# Shaping a minibinder for the probable Fe(2+)-trafficking protein

The target is the probable Fe(2+)-trafficking protein: MVRSVKCIRLGCEAEGLDFPPYPGELGKRIFDNVSKEAWSQWIKHQTMLVNEMRLNLADIKARKYLASQMEAYFFGEGADQPAGYIPPDK

The starting minibinder is: SLRRVRRILRRALRRMRRRMSRRAFRIARRIARKFLRLYIRIYRRNPKVSFQDVLLYFMQLEEDSDNPKELEAFYLEVNKVADKLSQ

Modelled complex:
């Protein structure tokens, strides 16, 4: 039986991910609320960001930037700003 | 599969050994072992998990690494080897 989630991005029930794709609470939130299809769409968007901004995925600053963009992409709650504008965390 | 991941890691480490100091290579081996243990844990419960998904997850777990340059080298080399083996 395939796991199903109410995908927050697609607005409907869809096949869920096989495991949390990101560690910690954000990863759990994604696992519970984001479908495989929506995750795939984010991966394509992330690739675009990496290419346009020439991000190095081995660089922690780049990974933190992408994490903030990911959260805004799926949830929007902490970043109702244009892409690339994320307030520094405390 | 687990056998494929072990082959990727072995080949990547062989390639890195030629490009790194002895100290840096020992760190890279430790990183690879840590990654393999994570992969096995996830694989046991999710046999269809992709190598790339676990690798990206691992990089996030290691965000506070004491050895960021060796971690970067590991990431780049395993991706390169994985691409060659998928062709």
């Amino acid at each position: 039986m395939v796991r199903s989630v109410k995908c927050i991005r697609l607005g409907c029930e869809a096949e869920g991910l096989d495991f949390p794709p990101y560690p910690g609470e954000l990863g759990k939130r994604i696992f519970d609320n984001v479908s495989k299809e929506a995750w795939s769409q984010w991966i394509k968007h992330q690739t675009m960001l990496v290419n346009e901004m020439r991000l190095n995925l081995a660089d922690i600053k780049a990974r933190k930037y992408l994490a903030s963009q990911m959260e805004a992409y799926f949830f929007g709650e902490g970043a109702d700003q244009p892409a690339g504008y994320i307030p520094p965390d405390k | 599969s687990l056998r494929r991941v072990r082959r990727i890691l072995r080949r990547a480490l062989r390639r890195m050994r030629r490009r790194m100091s002895r100290r840096a290579f020992r760190i890279a081996r430790r990183i690879a072992r840590k990654f393999l243990r994570l992969y096995i844990r996830i694989y046991r419960r999710n046999p269809k998990v992709s190598f790339q998904d676990v690798l990206l997850y691992f990089m996030q777990l290691e965000e506070d690494s004491d050895n960021p340059k060796e971690l970067e080298a590991f990431y780049l080399e395993v991706n390169k080897v994985a691409d060659k083996l998928s062709q």

Every structure and outcome here comes from computation, with nothing measured in the lab.

## Helix 4 and the target's L57

What happens when the binder takes the replacements V54A and Y75I?

Prediction: The effect is negative, so the starting design remains the incumbent. V54 in helix 3 only grazes target F19, while Y75 in helix 4 rests against target L57. With both side chains smaller, the binder cannot be placed confidently.

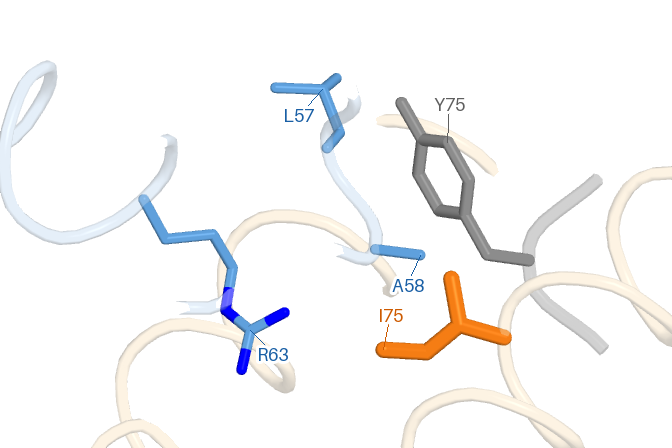
Y75I near target L57, A58 and R63, with the old side chain gray, the new one orange and target residues blue. Only one of the repeated predictions is pictured each time, with dashes for its possible hydrogen bonds; the text counts only contacts that most of the models share.

What about tryptophan at both positions, V54W and Y75W?

Prediction: Negative again, with no reliable pose. The larger rings may crowd target F19 and L57, though either replacement alone could be responsible.

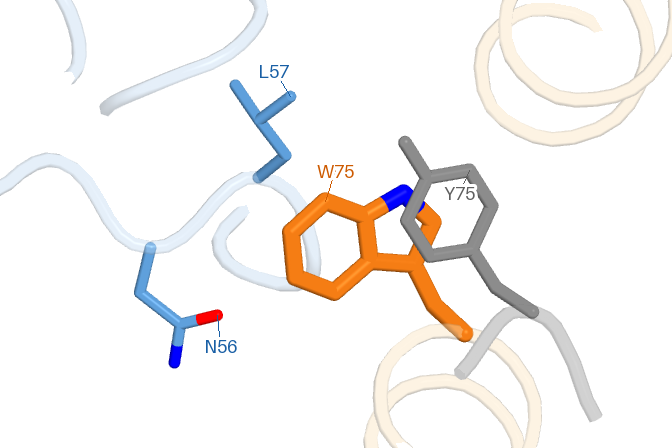
Y75W beside target N56 and L57.

## Around the target's D18–P23 loop

How does the binder respond to I42R and L85A?

Prediction: The effect is positive, and this mutant becomes the incumbent. In helix 2, R42 keeps isoleucine's contact with target F19 and adds a hydrogen bond to the target's P20 backbone. The pose shifts: binder R45 meets F19 as binder Y57 leaves it, and binder N46 hydrogen-bonds to target D18. Position 85 in helix 4 has no steady contact before or after, so arginine, with its long stem and hydrogen-donating tip, is the likelier cause.

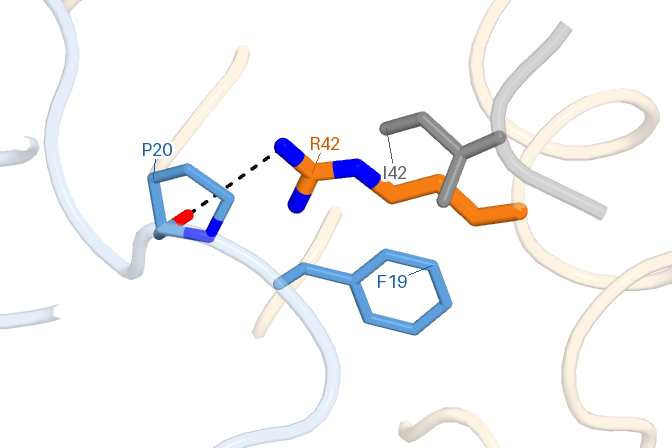
I42R next to target F19 and P20.

What do R45M and Y75V do to the new incumbent?

Prediction: Their effect is strongly negative. Binder R45 lies against target F19, and binder Y75 covers target L57 and A58. Removing a charge from one patch and a ring from the other leaves no dependable pose.

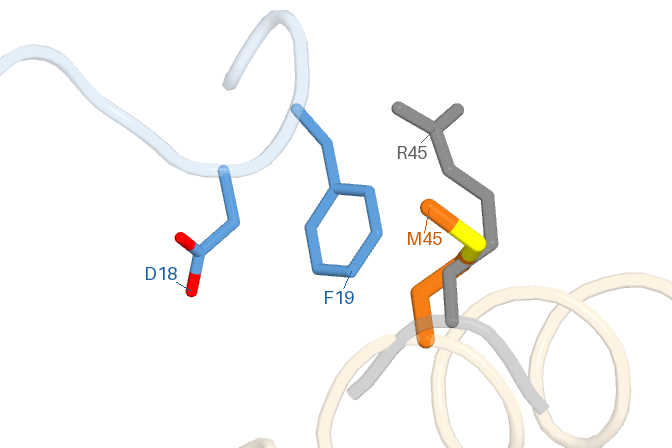
R45M near target D18 and F19.

How does a mutant with Y57M and E63S fare?

Prediction: The effect is sharply negative, and the binder's placement becomes uncertain. Y57 in helix 3 lies along target P20, P21, Y22 and P23, whereas E63, in a binder loop, merely brushes target Y22, I60 and K64. Aromatic rings pack well against proline, making the lost tyrosine the stronger suspect.

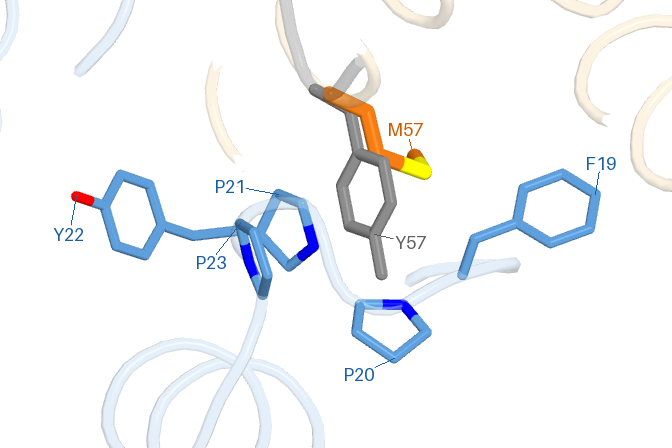
Y57M laid onto the incumbent's pose, beside target F19 through P23.

What if the replacements are R42E and Y57K?

Prediction: A large negative effect follows, without a trustworthy pose. Glutamate cannot donate arginine's hydrogen bond to the target's P20 backbone, and lysine puts a charge where a ring meets the target's prolines. Both could contribute.

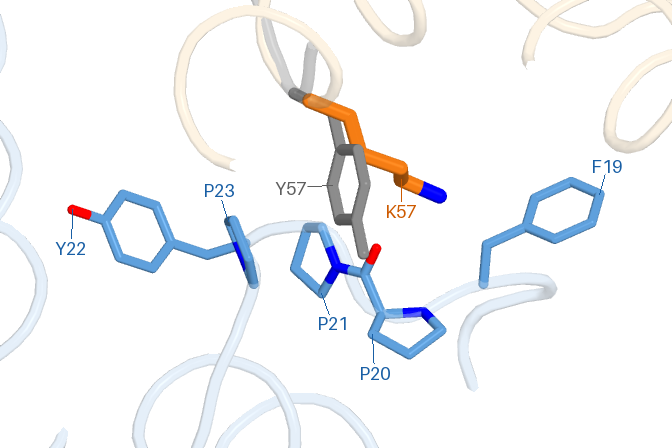
Y57K overlaid on the incumbent's pose, with target F19 through P23.

Is there room for V49M and L61F?

Prediction: The pair is strongly negative. Binder loop residue V49 touches target F19, and L61 in helix 3 touches target P23. Both replacements stay hydrophobic but add bulk, so crowding is plausible, although the mutant's pose is too uncertain to show it.

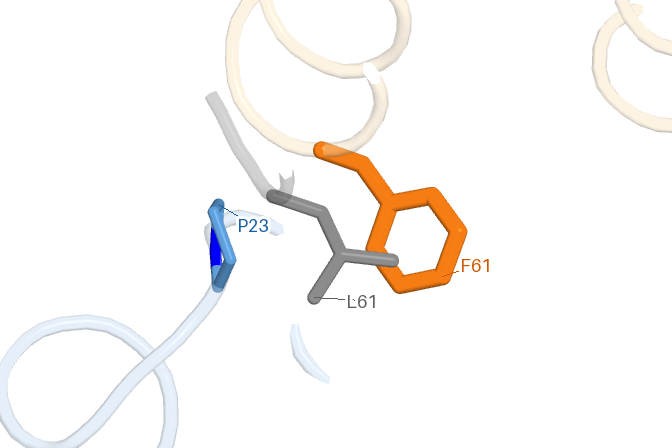
L61F beside target P23.

## Polar side chains across the binding face

What comes of the hydrophobic replacements Q60M and E72V?

Prediction: The effect is negative. In helix 3, M60 keeps glutamine's contacts with target Y22 and P23 and also reaches target L66. In helix 4, V72 sits against target A58, as glutamate does. Binder Y57 loses target P20, but the contacts do not clearly explain the decline.

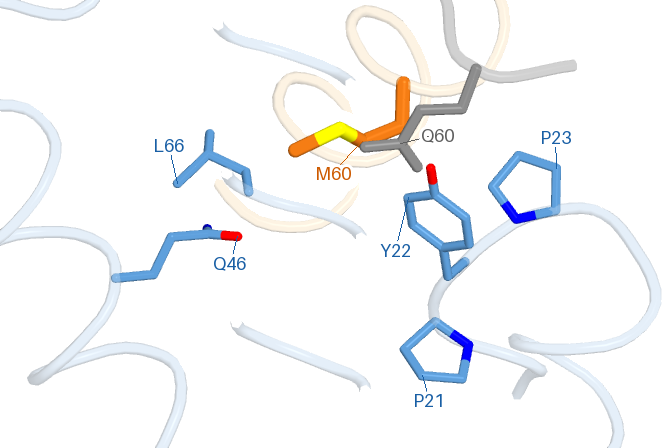
Q60M among target P21, Y22, P23, Q46 and L66.

Where do R42D and Y75G lead?

Prediction: To a strongly negative effect and an unresolved pose. Aspartate lacks arginine's reach and its donor for the target's P20 backbone. Glycine offers target L57 and A58 no side chain and may also loosen helix 4.

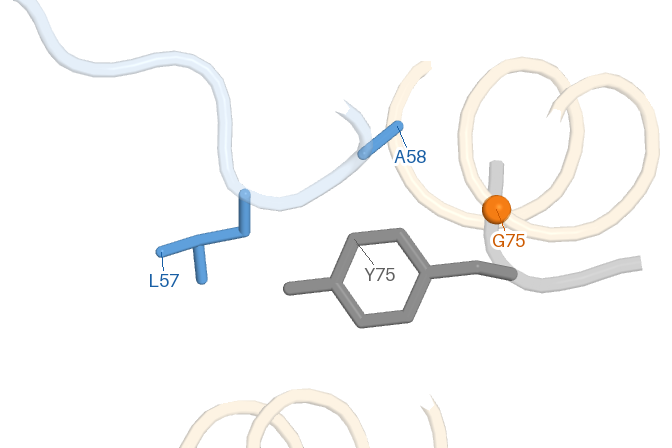
Y75G opposite target L57 and A58.

How about R42M with E63W?

Prediction: This is also strongly negative, with no convincing placement. Methionine could cover target F19 but cannot supply the hydrogen bond to target P20. Tryptophan puts a bulky ring where an acid sits near target K64.

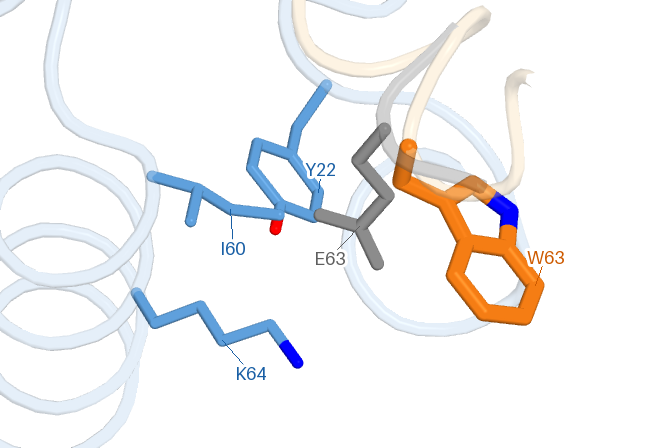
E63W laid onto the incumbent's pose, near target Y22, I60 and K64.

What follows from R42F and D64G?

Prediction: The effect is heavily negative, and no clear pose emerges. Phenylalanine might stack on target F19, but it too gives up the bond to target P20. Binder D64 has no steady target contact, though glycine there could make its loop floppier.

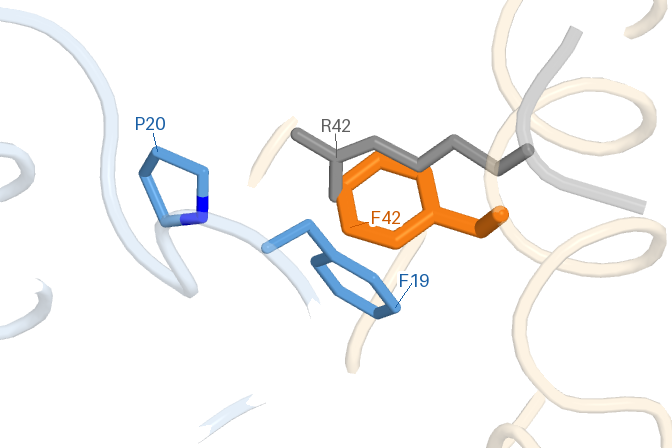
R42F next to target F19 and P20.

## Helix 3 and its neighbours

What changes with D53Q and Q60N?

Prediction: The effect is strongly positive, and both replacements join I42R and L85A in the incumbent. Binder D53 has no steady partner, whereas the longer, neutral Q53 hydrogen-bonds to target W39. N60 keeps glutamine's packing against target Y22 and P23 with a shorter side chain.

Nearby, binder L56 settles against target R63 and binder E63 forms a salt bridge with target K64, although binder Y57 loses target P20. Helix 3 seems to sit better, but neither replacement can be credited alone.

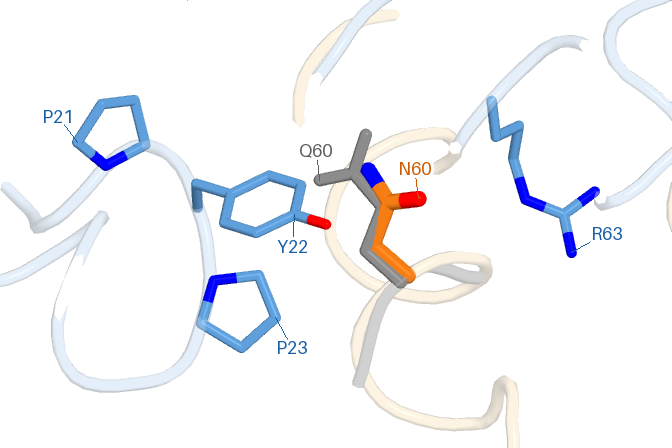
Q60N among target P21, Y22, P23 and R63.

What is the effect of replacing two leucines, L61A and L76N?

Prediction: It is roughly neutral, and the incumbent stays. A61 still reaches target P23. In helix 4, L76 rests on target A58, while N76 only skims target N56 and A58. Neither leucine appears essential here.

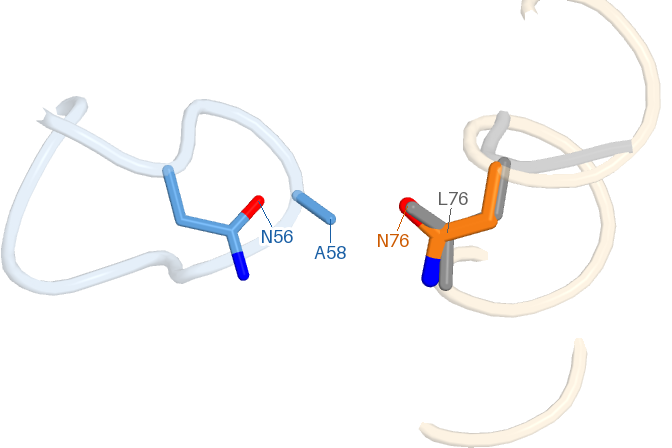
L76N near target N56 and A58.

And if L61A is paired with N46A?

Prediction: This mutant shows a large negative effect. A61 again keeps target P23, while A46, in the loop after helix 2, trades a hydrogen bond to target D18 for packing against D18 and F19. Binder E63 gains target I60, but binder Q53 loses target W39 and binder L56 loses target R63. The previous mutant tolerates L61A, which points toward N46A or the combination.

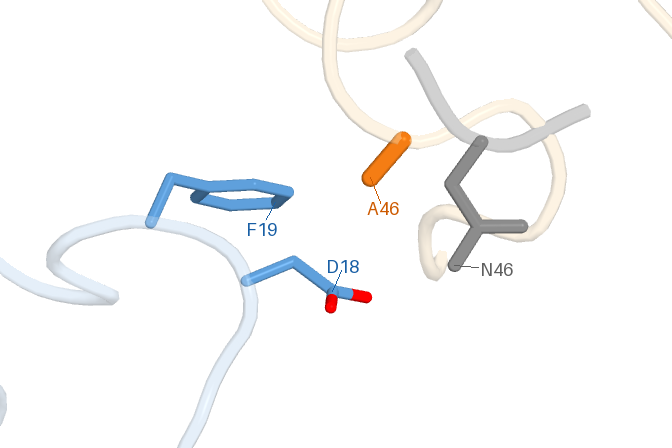
N46A beside target D18 and F19.

How does helix 3 take L56K and Y57E?

Prediction: The effect is strongly negative, leaving the pose in doubt. Binder L56 leans on target R63, which could repel a lysine. Glutamate probably makes a poor substitute for the ring lying over target P21, Y22 and P23.

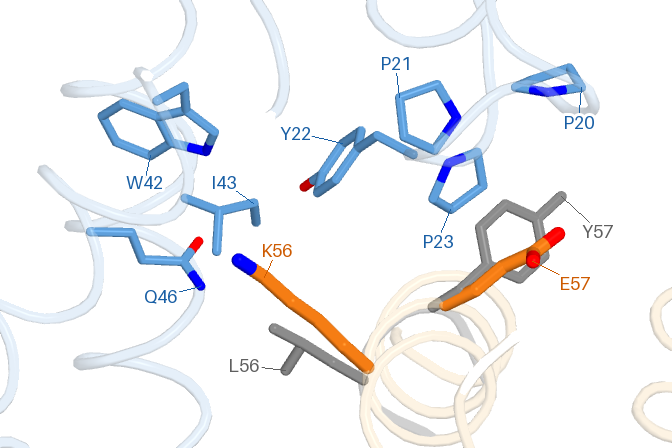
Y57E and L56K overlaid on the incumbent's pose, with target P20 through P23, W42, I43 and Q46.

## Helix 2 and the target's F19

What does leucine do at two binder positions, R42L and Y57L?

Prediction: It has a negative effect. Binder L42 retains target F19 without the bond to target P20, and the new leucine at 57 touches target F19, Y22 and P23 but misses P21. Binder N46 gains packing against target D18, while the binder's R45 and Q53 lose target F19 and W39, respectively. Hydrophobic contact alone seems insufficient.

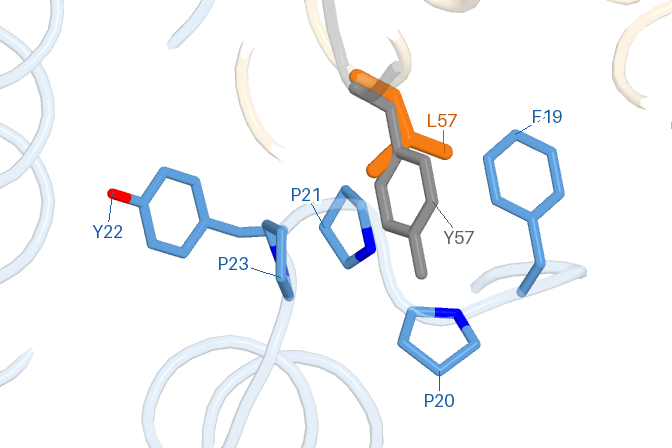
Y57L along target F19 through P23.

What results from combining R42M and N46A?

Prediction: The result is negative. Both new side chains touch target F19, and A46 also meets target D18, but the hydrogen bonds to target P20 and D18 disappear. Binder L56 moves from target R63 to target L57, and the links to target W39 and K64 break. The contacts do not explain why this costs less than N46A with L61A.

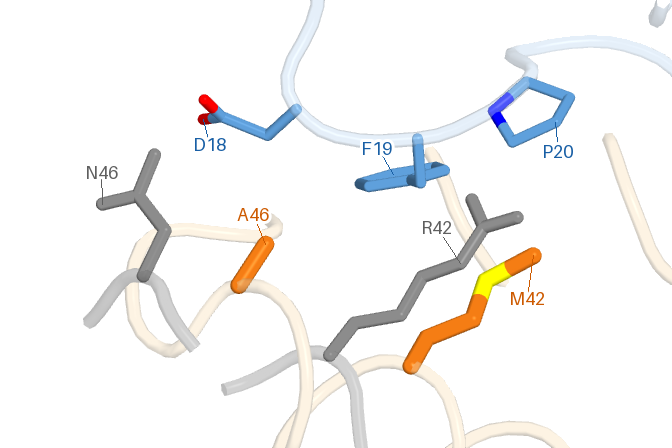
N46A and R42M near target D18, F19 and P20.

And R42M together with L61A?

Prediction: Negative as well. M42 keeps target F19 and A61 keeps target P23, but the bond to target P20 is gone. Binder N46 adds packing against target D18, while binder R45 leaves target F19 and binder Q53 leaves target W39. R42 may therefore help position contacts well beyond its own.

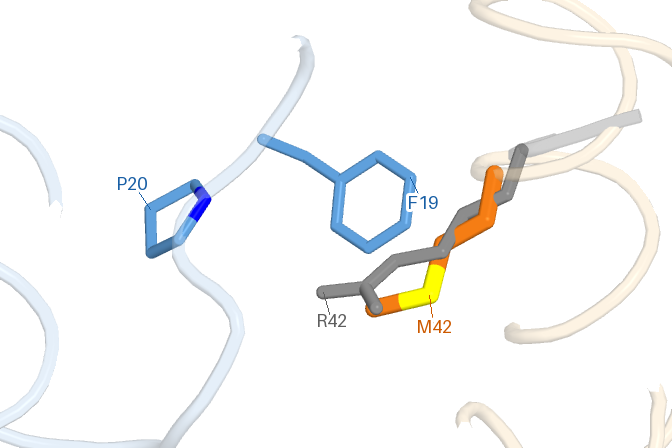
R42M beside target F19 and P20.

## The whole interface

The best design carries I42R, D53Q, Q60N and L85A. Their combined predicted effect is strongly positive relative to the start, and the interface is modelled with confidence.

Its sequence is: SLRRVRRILRRALRRMRRRMSRRAFRIARRIARKFLRLYIRRYRRNPKVSFQQVLLYFMNLEEDSDNPKELEAFYLEVNKVADKASQ

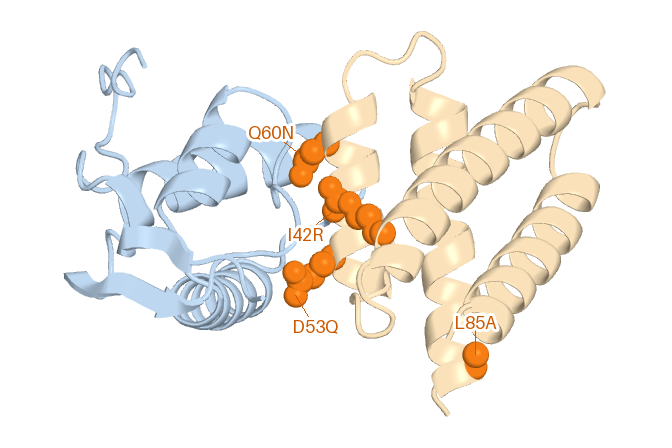
The final complex, with the target pale blue, the binder pale orange and side chains that differ from the start as orange spheres.

The predictions favor a binder that combines packing with hydrogen bonds along the target's D18–P23 loop. That means arginine at binder position 42 for target F19 and the P20 backbone, R45 and N46 facing target F19 and D18, and tyrosine at 57 across target P21, Y22 and P23.

In helix 3, they favor the neutral amides Q53 and N60 together, facing target W39 and Y22–P23, respectively. Binder L56 and M59 supply nonpolar packing against target R63, and acidic E63 pairs with target K64. In helix 4, tyrosine at 75 is preferred against target L57 and A58. Binder positions 61 and 76 look more forgiving, accepting alanine and asparagine as a pair.

The predictions argue against giving up the hydrogen bonds at binder positions 42 and 46, putting charges at 56 and 57, adding bulk at 49 and 61, or replacing Y57 or Y75. Because every mutant carries two replacements, these preferences for single positions remain inferences.